# Changing a nanobody against ribosomal protein bS20

The target was small ribosomal subunit protein bS20, from the Terrabacteria group.

Target sequence: MPNTKSAEKALRVADANRQENRRAKSQVKTSLTKVKKLVDAGSLTEAEAAAVSAQSTLDKAAEKGILHPKNAARRKSRLMKKLNQAAK

Starting nanobody, numbered sequentially along the chain: EVQLVESGGRLVRTGGSLRLSCAASGLTSSGNIASWFRQAPGKEREVVADIPMRRDKTWHADFVKGRFTISRDNAKNTVYLQMNSLKPEDTAVYYCARLVRRGRGFTTHWGQGTQVTVSS

Predicted starting complex, target first:
């Protein structure tokens, strides 16, 4: 049976991981919302730059196990479809 | 091969007007976004205005809103920047760019730039 200090460390590590996951999910949402707003405003050059950043954020989230890789791929596809459609 | 040629940059007085042109060759207009950027000495290049080549929804940066107008003439494959009420702060090299669809993303083609200088 682990001692009290070992159990306390495990709780601190779990809490830190939960906070990091929450932060990463918020970053994903913020990144996707930024692209949508820029596309809707017609700021397509900034929207393209934001889309590149959002793809990186999605890839990192999938790499960390925060998002399933299939979900990240679907979100990237939808994001780029929206941008390409606005550029038509 | 894609070529973008800017023209029209020159020295003008504060309060003056100027129209920049960007003629493209080697591109169709479908799926392109045309943009104007500018870069002042010691500063980072910044986007000034955007226009999709097949739509009329334009965008202008706040620092030029009401003074500059992007437009296009698809028959000539040319994009313009009408610059009114010019200020010394508008002094920069102006670049046109075309963001061209490639797969799921875009590739950017740049012109060589045209110098705009606004004197007091």
């Amino acid at each position: 049976m682990p001692n009290t200090k070992s159990a306390e460390k495990a709780l601190r590590v779990a809490d830190a991981n939960r906070q990091e996951n929450r932060r990463a999910k918020s970053q994903v949402k913020t990144s996707l919302t930024k692209v949508k707003k820029l596309v809707d405003a017609g700021s397509l050059t900034e929207a393209e730059a934001a889309a590149v950043s959002a793809q990186s954020t999605l890839d990192k989230a999938a790499e960390k196990g925060i998002l399933h890789p299939k979900n990240a791929a679907r979100r990237k596809s939808r994001l780029m479809k929206k941008l390409n459609q606005a550029a038509k | 091969e894609v070529q973008l040629v800017e023209s029209g940059g020159r020295l003008v007085r504060t309060g003056g007007s100027l129209r920049l042109s960007c003629a493209a060759s080697g591109l169709t207009s479908s799926g392109n976004i045309a943009s104007w950027f500018r870069q002042a000495p010691g500063k980072e290049r910044e986007v000034v205005a955007d226009i999709p080549m097949r739509r009329d929804k334009t965008w202008h940066a706040d620092f030029v809103k009401g003074r500059f107008t992007i437009s296009r003439d698809n028959a000539k494959n040319t994009v313009y920047l009408q610059m009114n009420s010019l200020k010394p702060e508008d002094t920069a090299v102006y670049y046109c760019a075309r963001l061209v669809r490639r797969g799921r993303g875009f590739t950017t083609h740049w012109g060589q730039g045209t110098q705009v200088t606004v004197s007091s």

All structures and binding effects described here were predicted by computation, and none was measured in an experiment.

1. The first round changed the binder's leucine 99 to isoleucine, which was predicted to destabilize the complex greatly. In CDR3, Leu99 had rested against the target's Glu48, whereas the variant could not be placed reliably. The two side chains are the same size, so branching next to the backbone may have fitted poorly. The starting design remained the template, the best design so far.

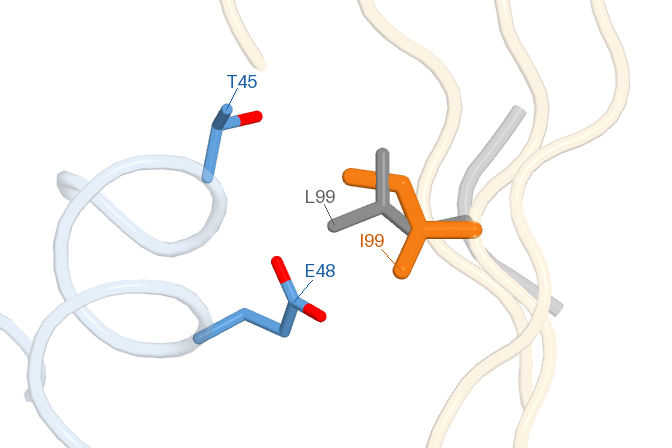
Leucine 99 to isoleucine, with the old side chain gray, the new one orange, and target Thr45 and Glu48 blue. Throughout, dashed lines are the polar contacts of just the one model drawn; the text follows the consensus of the predictions, so the two can differ.

2. Changing isoleucine 33 to alanine was predicted to be deleterious. This CDR1 residue had lain against the target's Leu44 and Ala87. The variant had no dependable pose, but a lone methyl group was probably too small to cover that nonpolar patch.

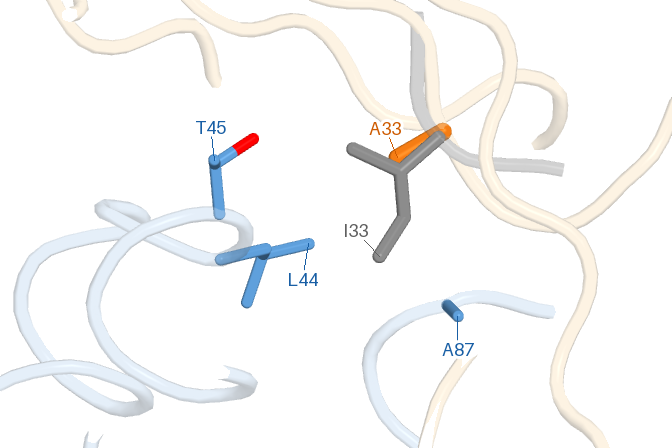
Isoleucine 33 to alanine, overlaid on the template's pose, near target Leu44 and Ala87.

3. Arginine 104 to serine was predicted to be neutral, and the template stayed. Both side chains only grazed the target's Met80, suggesting that this CDR3 position contributed little.

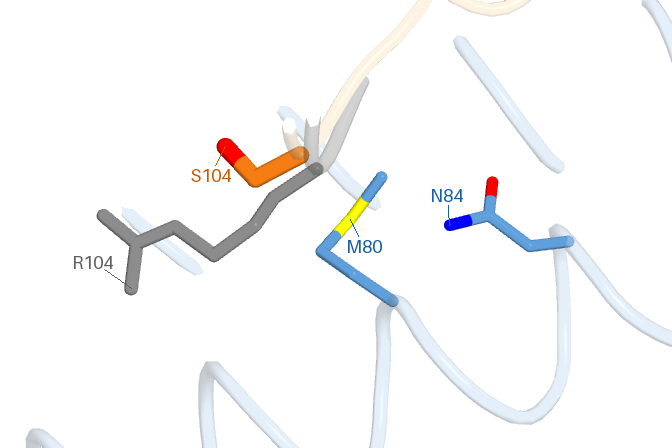
Arginine 104 to serine, beside target Met80 and Asn84.

4. This round combined glycine 31 to serine, aspartate 50 to glutamine, proline 52 to tryptophan and arginine 104 to threonine, and the calculation strongly disfavored it. In CDR2, Asp50 had hydrogen-bonded to the target's Thr45 and to the backbone of Leu44 and Thr45, while binder Pro52 sat against Leu44. No clear pose emerged. Larger residues may have disrupted that close fit, though no single change could be blamed.

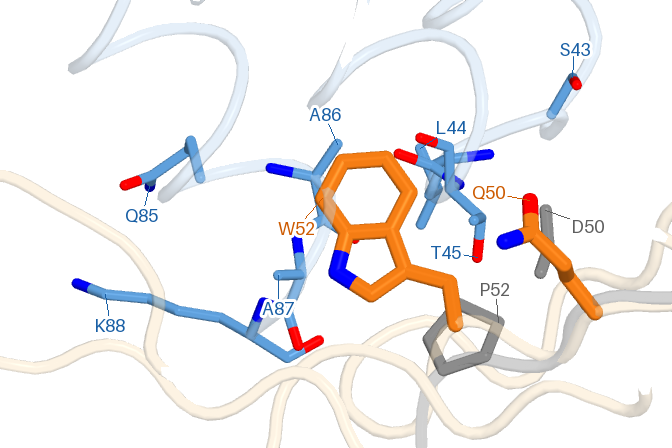
Aspartate 50 to glutamine and proline 52 to tryptophan, overlaid near target Leu44, Thr45 and Ala87.

5. With asparagine 32 to serine, arginine 55 to aspartate, tryptophan 59 to tyrosine and glycine 105 to arginine, the nanobody was predicted to bind far worse. Its Arg55 had hydrogen-bonded to the target's Gln85 backbone, and its Trp59 had covered the target's loop at Gly42 and Ser43. The new arrangement was uncertain, but replacing a long hydrogen-bond donor with a short acid was one plausible cost.

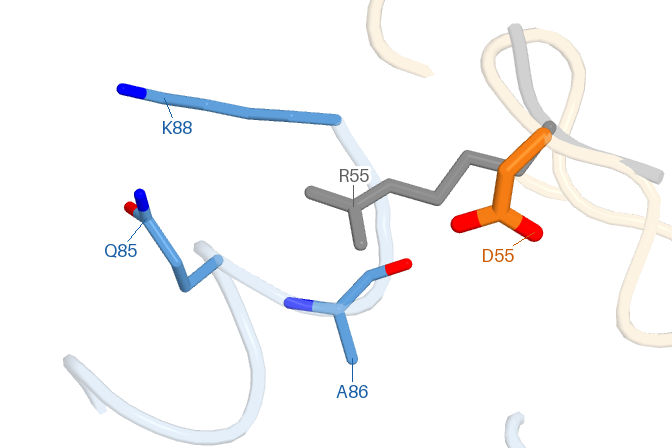
Arginine 55 to aspartate, overlaid near target Gln85 and Lys88.

6. Phenylalanine 106 to tyrosine was predicted to stabilize the complex. In CDR3, Phe106 had touched the target's Glu48, Leu83, Asn84 and Ala87. Tyrosine stayed against Glu48 and Leu83 and formed a hydrogen bond with Asn84. The gain likely came from giving that amide a polar partner while keeping the ring. This variant became the template.

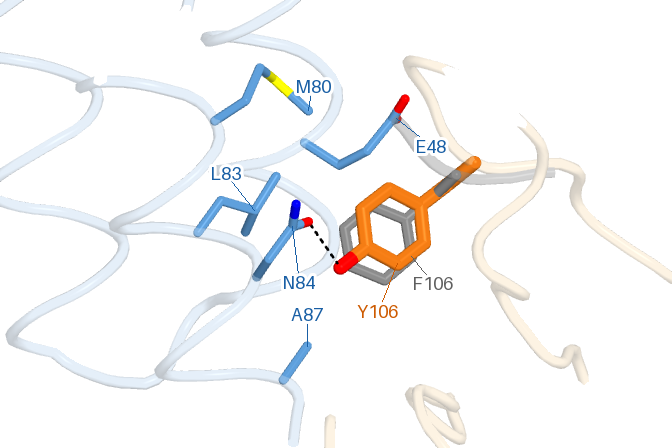
Phenylalanine 106 to tyrosine, among target Glu48, Leu83 and Asn84.

7. Isoleucine 33 to leucine, arginine 54 to lysine, arginine 55 to lysine and arginine 104 to glutamine were together expected to reduce affinity sharply. The binder shifted, its Leu33 meeting target Thr45 instead of Ala87 and its Gln104 backbone bonding to target Gln55. Binder Tyr106 lost its hold on Leu83 and its bond to Asn84, and binder Arg101 also left Asn84. Conservative changes thus seemed to have loosened CDR3 from that helix.

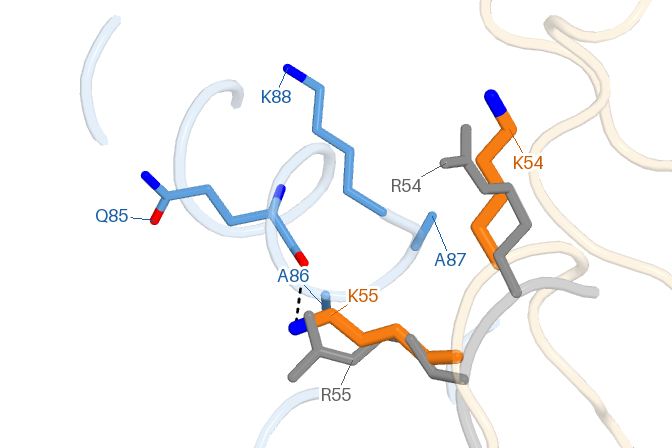
Arginines 54 and 55 to lysine, beside target Gln85, Ala87 and Lys88.

8. Next came aspartate 50 to lysine, arginine 55 to tryptophan, lysine 57 to leucine and arginine 101 to asparagine, predicted to be highly deleterious. The binder's Asp50, Arg55 and Lys57 had all hydrogen-bonded to target backbone, the last at Asp40. The variant could not be positioned with confidence, but the charge reversal and hydrophobic replacements probably sacrificed those bonds.

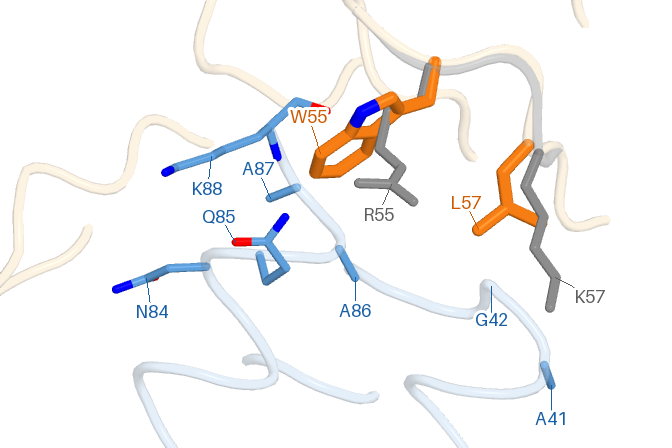
Arginine 55 to tryptophan and lysine 57 to leucine, overlaid near target Ala41, Gly42, Gln85 and Lys88.

9. The calculation heavily disfavored isoleucine 33 to threonine with serine 35 to arginine and arginine 55 to lysine. The binder's small Ser35 had hydrogen-bonded to target Thr45. Arginine may have crowded that site, and threonine may have been too polar for target Leu44, but there was no trustworthy pose to check either idea.

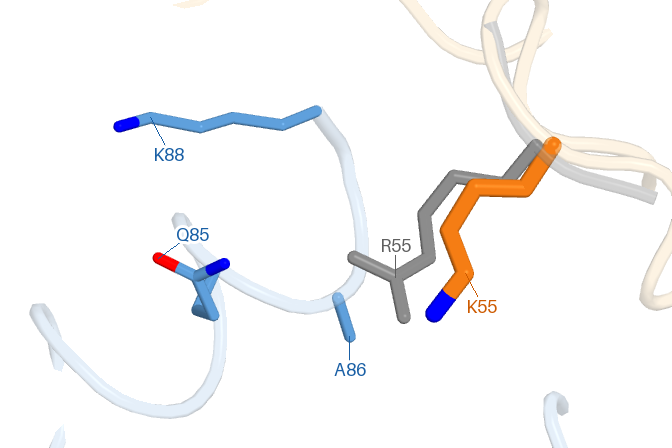
Arginine 55 to lysine, overlaid near target Gln85 and Lys88.

10. Proline 52 to alanine, arginine 104 to glycine and tyrosine 106 to phenylalanine were predicted to destabilize the complex severely. Binder Pro52 had touched target Leu44 and Ala87, and the variant's placement was unclear. Undoing round 6 removed the hydroxyl offered to target Asn84, while the other changes may have made both loops floppier.

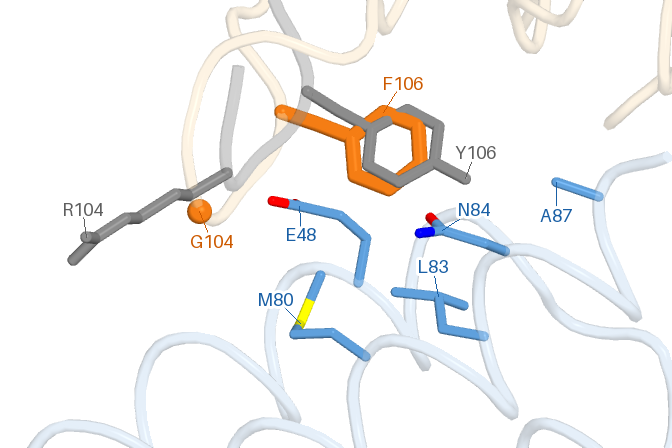
Tyrosine 106 to phenylalanine and arginine 104 to glycine, near target Met80, Leu83 and Asn84.

11. A variant carrying isoleucine 33 to proline, proline 52 to alanine and tyrosine 106 to leucine was predicted to bind much worse. The first two positions had shared the target's Leu44 and Ala87. No reliable pose was found, but proline can distort a backbone, and leucine could not replace tyrosine's hydrogen bond.

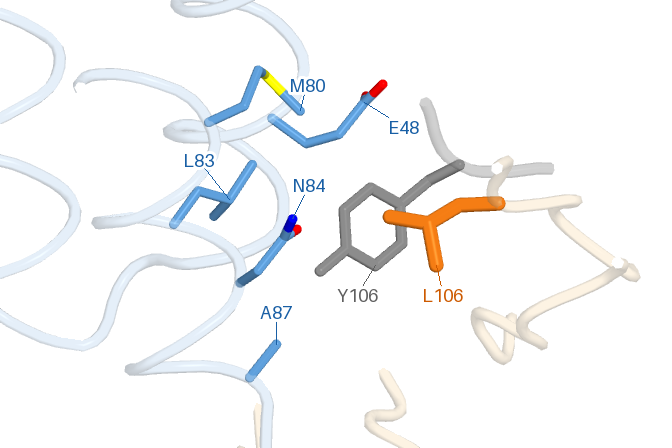
Tyrosine 106 to leucine, overlaid near target Glu48, Leu83 and Asn84.

12. Isoleucine 33 to leucine, arginine 55 to tyrosine, leucine 99 to valine and tyrosine 106 to phenylalanine were expected to reduce affinity greatly. All four had contacted the target, Leu99 at Thr45 and Glu48, and their new contacts were unresolved. Valine branches next to the backbone, possibly repeating the problem of round 1, and the hydroxyl at 106 was again missing.

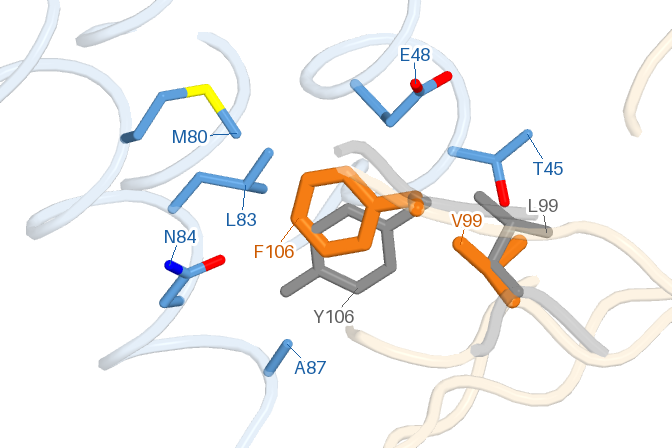
Tyrosine 106 to phenylalanine and leucine 99 to valine, overlaid near target Thr45, Glu48 and Asn84.

13. Arginine 54 to glycine, leucine 99 to lysine, arginine 101 to leucine and tyrosine 106 to tryptophan were predicted to be neutral overall. Lys99 formed a salt bridge with target Glu48 and a hydrogen bond with Thr45, and Gly54 made a backbone bond to target Ala87. Trp106 lay against target Glu48, Met80 and Leu83 but lacked the bond to Asn84. Gains and losses may have cancelled, and the template was kept.

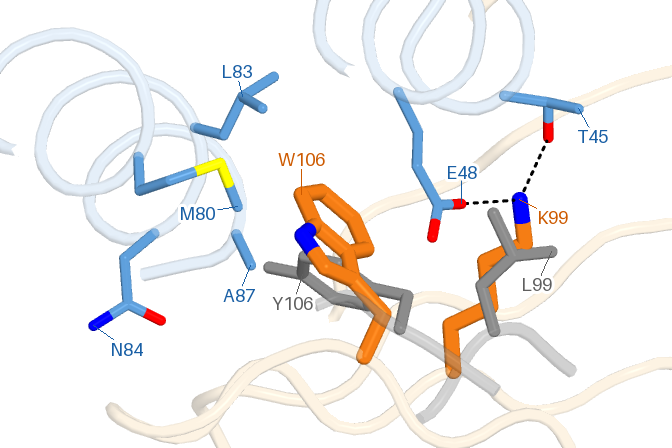
Tyrosine 106 to tryptophan and leucine 99 to lysine, beside target Thr45, Glu48, Met80 and Leu83.

14. Proline 52 to glutamate, leucine 99 to tyrosine, arginine 101 to leucine and tyrosine 106 to valine were strongly disfavored by the calculation. No convincing pose resulted. Possible causes included a charge beside the target's nonpolar Leu44, extra bulk near its Thr45, and the loss of the ring against its Leu83.

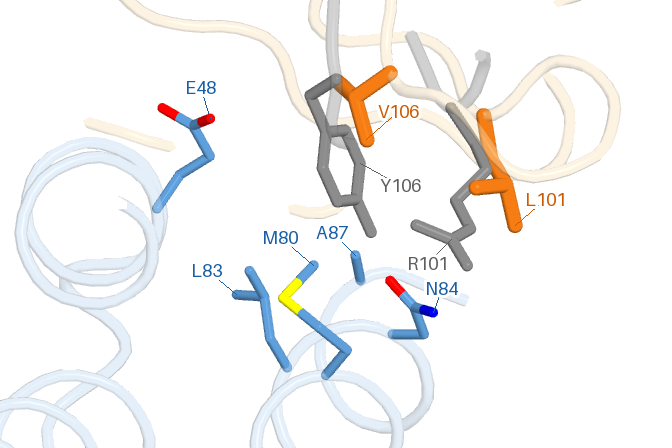
Tyrosine 106 to valine and arginine 101 to leucine, overlaid near target Leu83 and Asn84.

15. Isoleucine 33 to valine, arginine 104 to threonine, glycine 105 to arginine and threonine 107 to valine were predicted to be beneficial. Val33 still met target Leu44 and Ala87, Thr104 merely brushed target Met80, and Arg105 and Val107 made no lasting contact. Elsewhere, some packing on target Thr45 was lost, and binder Arg55 approached the like-charged target Lys88. The contacts did not explain the gain, but all four changes entered the template.

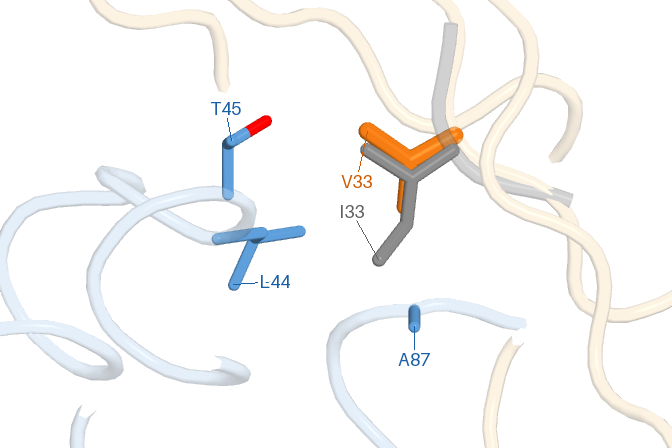
Isoleucine 33 to valine, beside target Leu44, Thr45 and Ala87.

16. Valine 33 to alanine, tryptophan 59 to serine and tyrosine 106 to leucine were predicted to destabilize the complex greatly. Each shrank an interface residue, including Trp59, which had spanned target Ala41, Gly42 and Ser43. The variant's position was uncertain, but lost packing was a likely cause, in line with round 2.

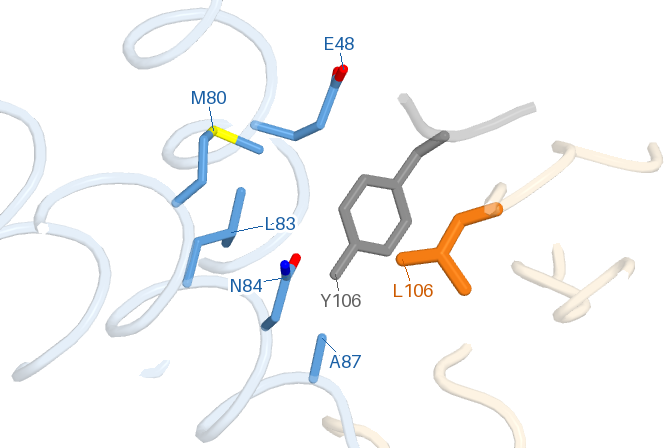
Tyrosine 106 to leucine, overlaid near target Leu83, Asn84 and Ala87.

17. Glycine 31 to threonine, alanine 34 to glycine and arginine 101 to leucine were expected to enhance affinity. In CDR1, Thr31 settled against target Ala87, which glycine had only skimmed, while Gly34 had no steady contact. Leu101, like arginine before it, leaned on target Asn84. The binder's Asp50, Pro52 and Arg55 gained packing on Thr45, Ala87 and Gln85, respectively. This suggested a snugger overall fit, attributable to no one change, and the variant became the template.

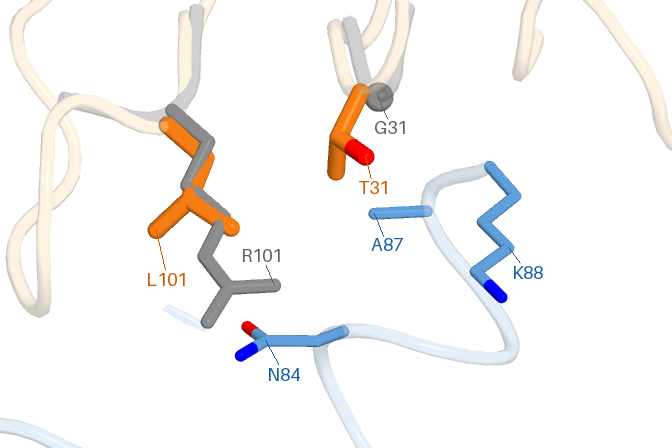
Glycine 31 to threonine and arginine 101 to leucine, beside target Asn84, Ala87 and Lys88.

18. Aspartate 50 to asparagine, arginine 54 to leucine and leucine 101 to glycine gave a design predicted to bind far worse. Binder Arg54 had packed against target Lys88 and shared a backbone bond with it. No firm pose was obtained. Asparagine may have upset the hydrogen bonds around target Thr45 by swapping an acceptor for a donor, and glycine left no side chain for target Asn84.

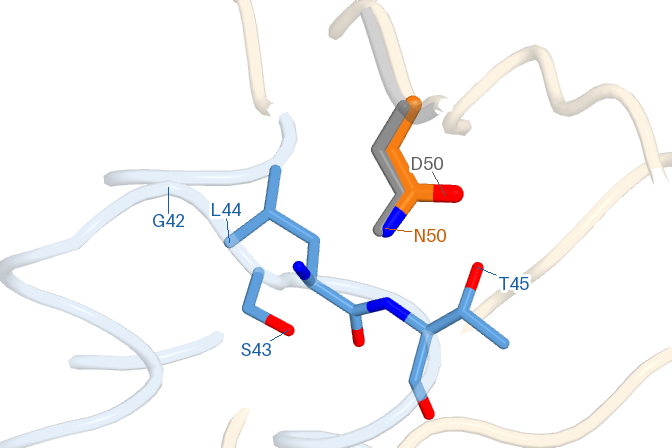
Aspartate 50 to asparagine, overlaid near target Ser43, Leu44 and Thr45.

The best design was that of round 17, which also carried the changes from rounds 6 and 15. It was predicted to bind far better than the starting nanobody, with moderate confidence in its modelled interface.

Final sequence: EVQLVESGGRLVRTGGSLRLSCAASGLTSSTNVGSWFRQAPGKEREVVADIPMRRDKTWHADFVKGRFTISRDNAKNTVYLQMNSLKPEDTAVYYCARLVLRGTRYVTHWGQGTQVTVSS

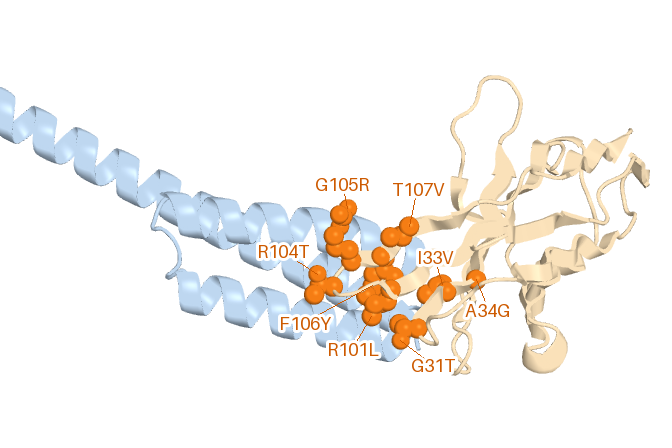
The final complex, with the target pale blue, the binder pale orange, and side chains that differ from the start as orange spheres.

The predictions favored a binder that gripped the target both around Leu44 and Thr45 and from Leu83 to Lys88. Target Thr45 was held by hydrogen bonds from the binder's Ser35 and Asp50, flanked by framework Phe37 and Val47. Target Leu44 and Ala87 suited compact nonpolar partners, namely valine or isoleucine at 33 and proline at 52, with Thr31 alongside. The clearest single preference was tyrosine at 106, offering a ring for target Leu83 and a hydroxyl for Asn84. The best design also used Lys57 and Trp59 over the target's loop, Arg54 and Arg55 at its chain end, and leucines at 99 and 101, while position 104 tolerated variation.

The predictions disfavored isoleucine at 99 and alanine at 33, each on its own. Replacing Ser35, Asp50, Pro52, Arg55, Lys57 or Trp59, or removing the ring at 106, always accompanied a large predicted loss. Those changes came only in combinations, so the case for avoiding each was less certain.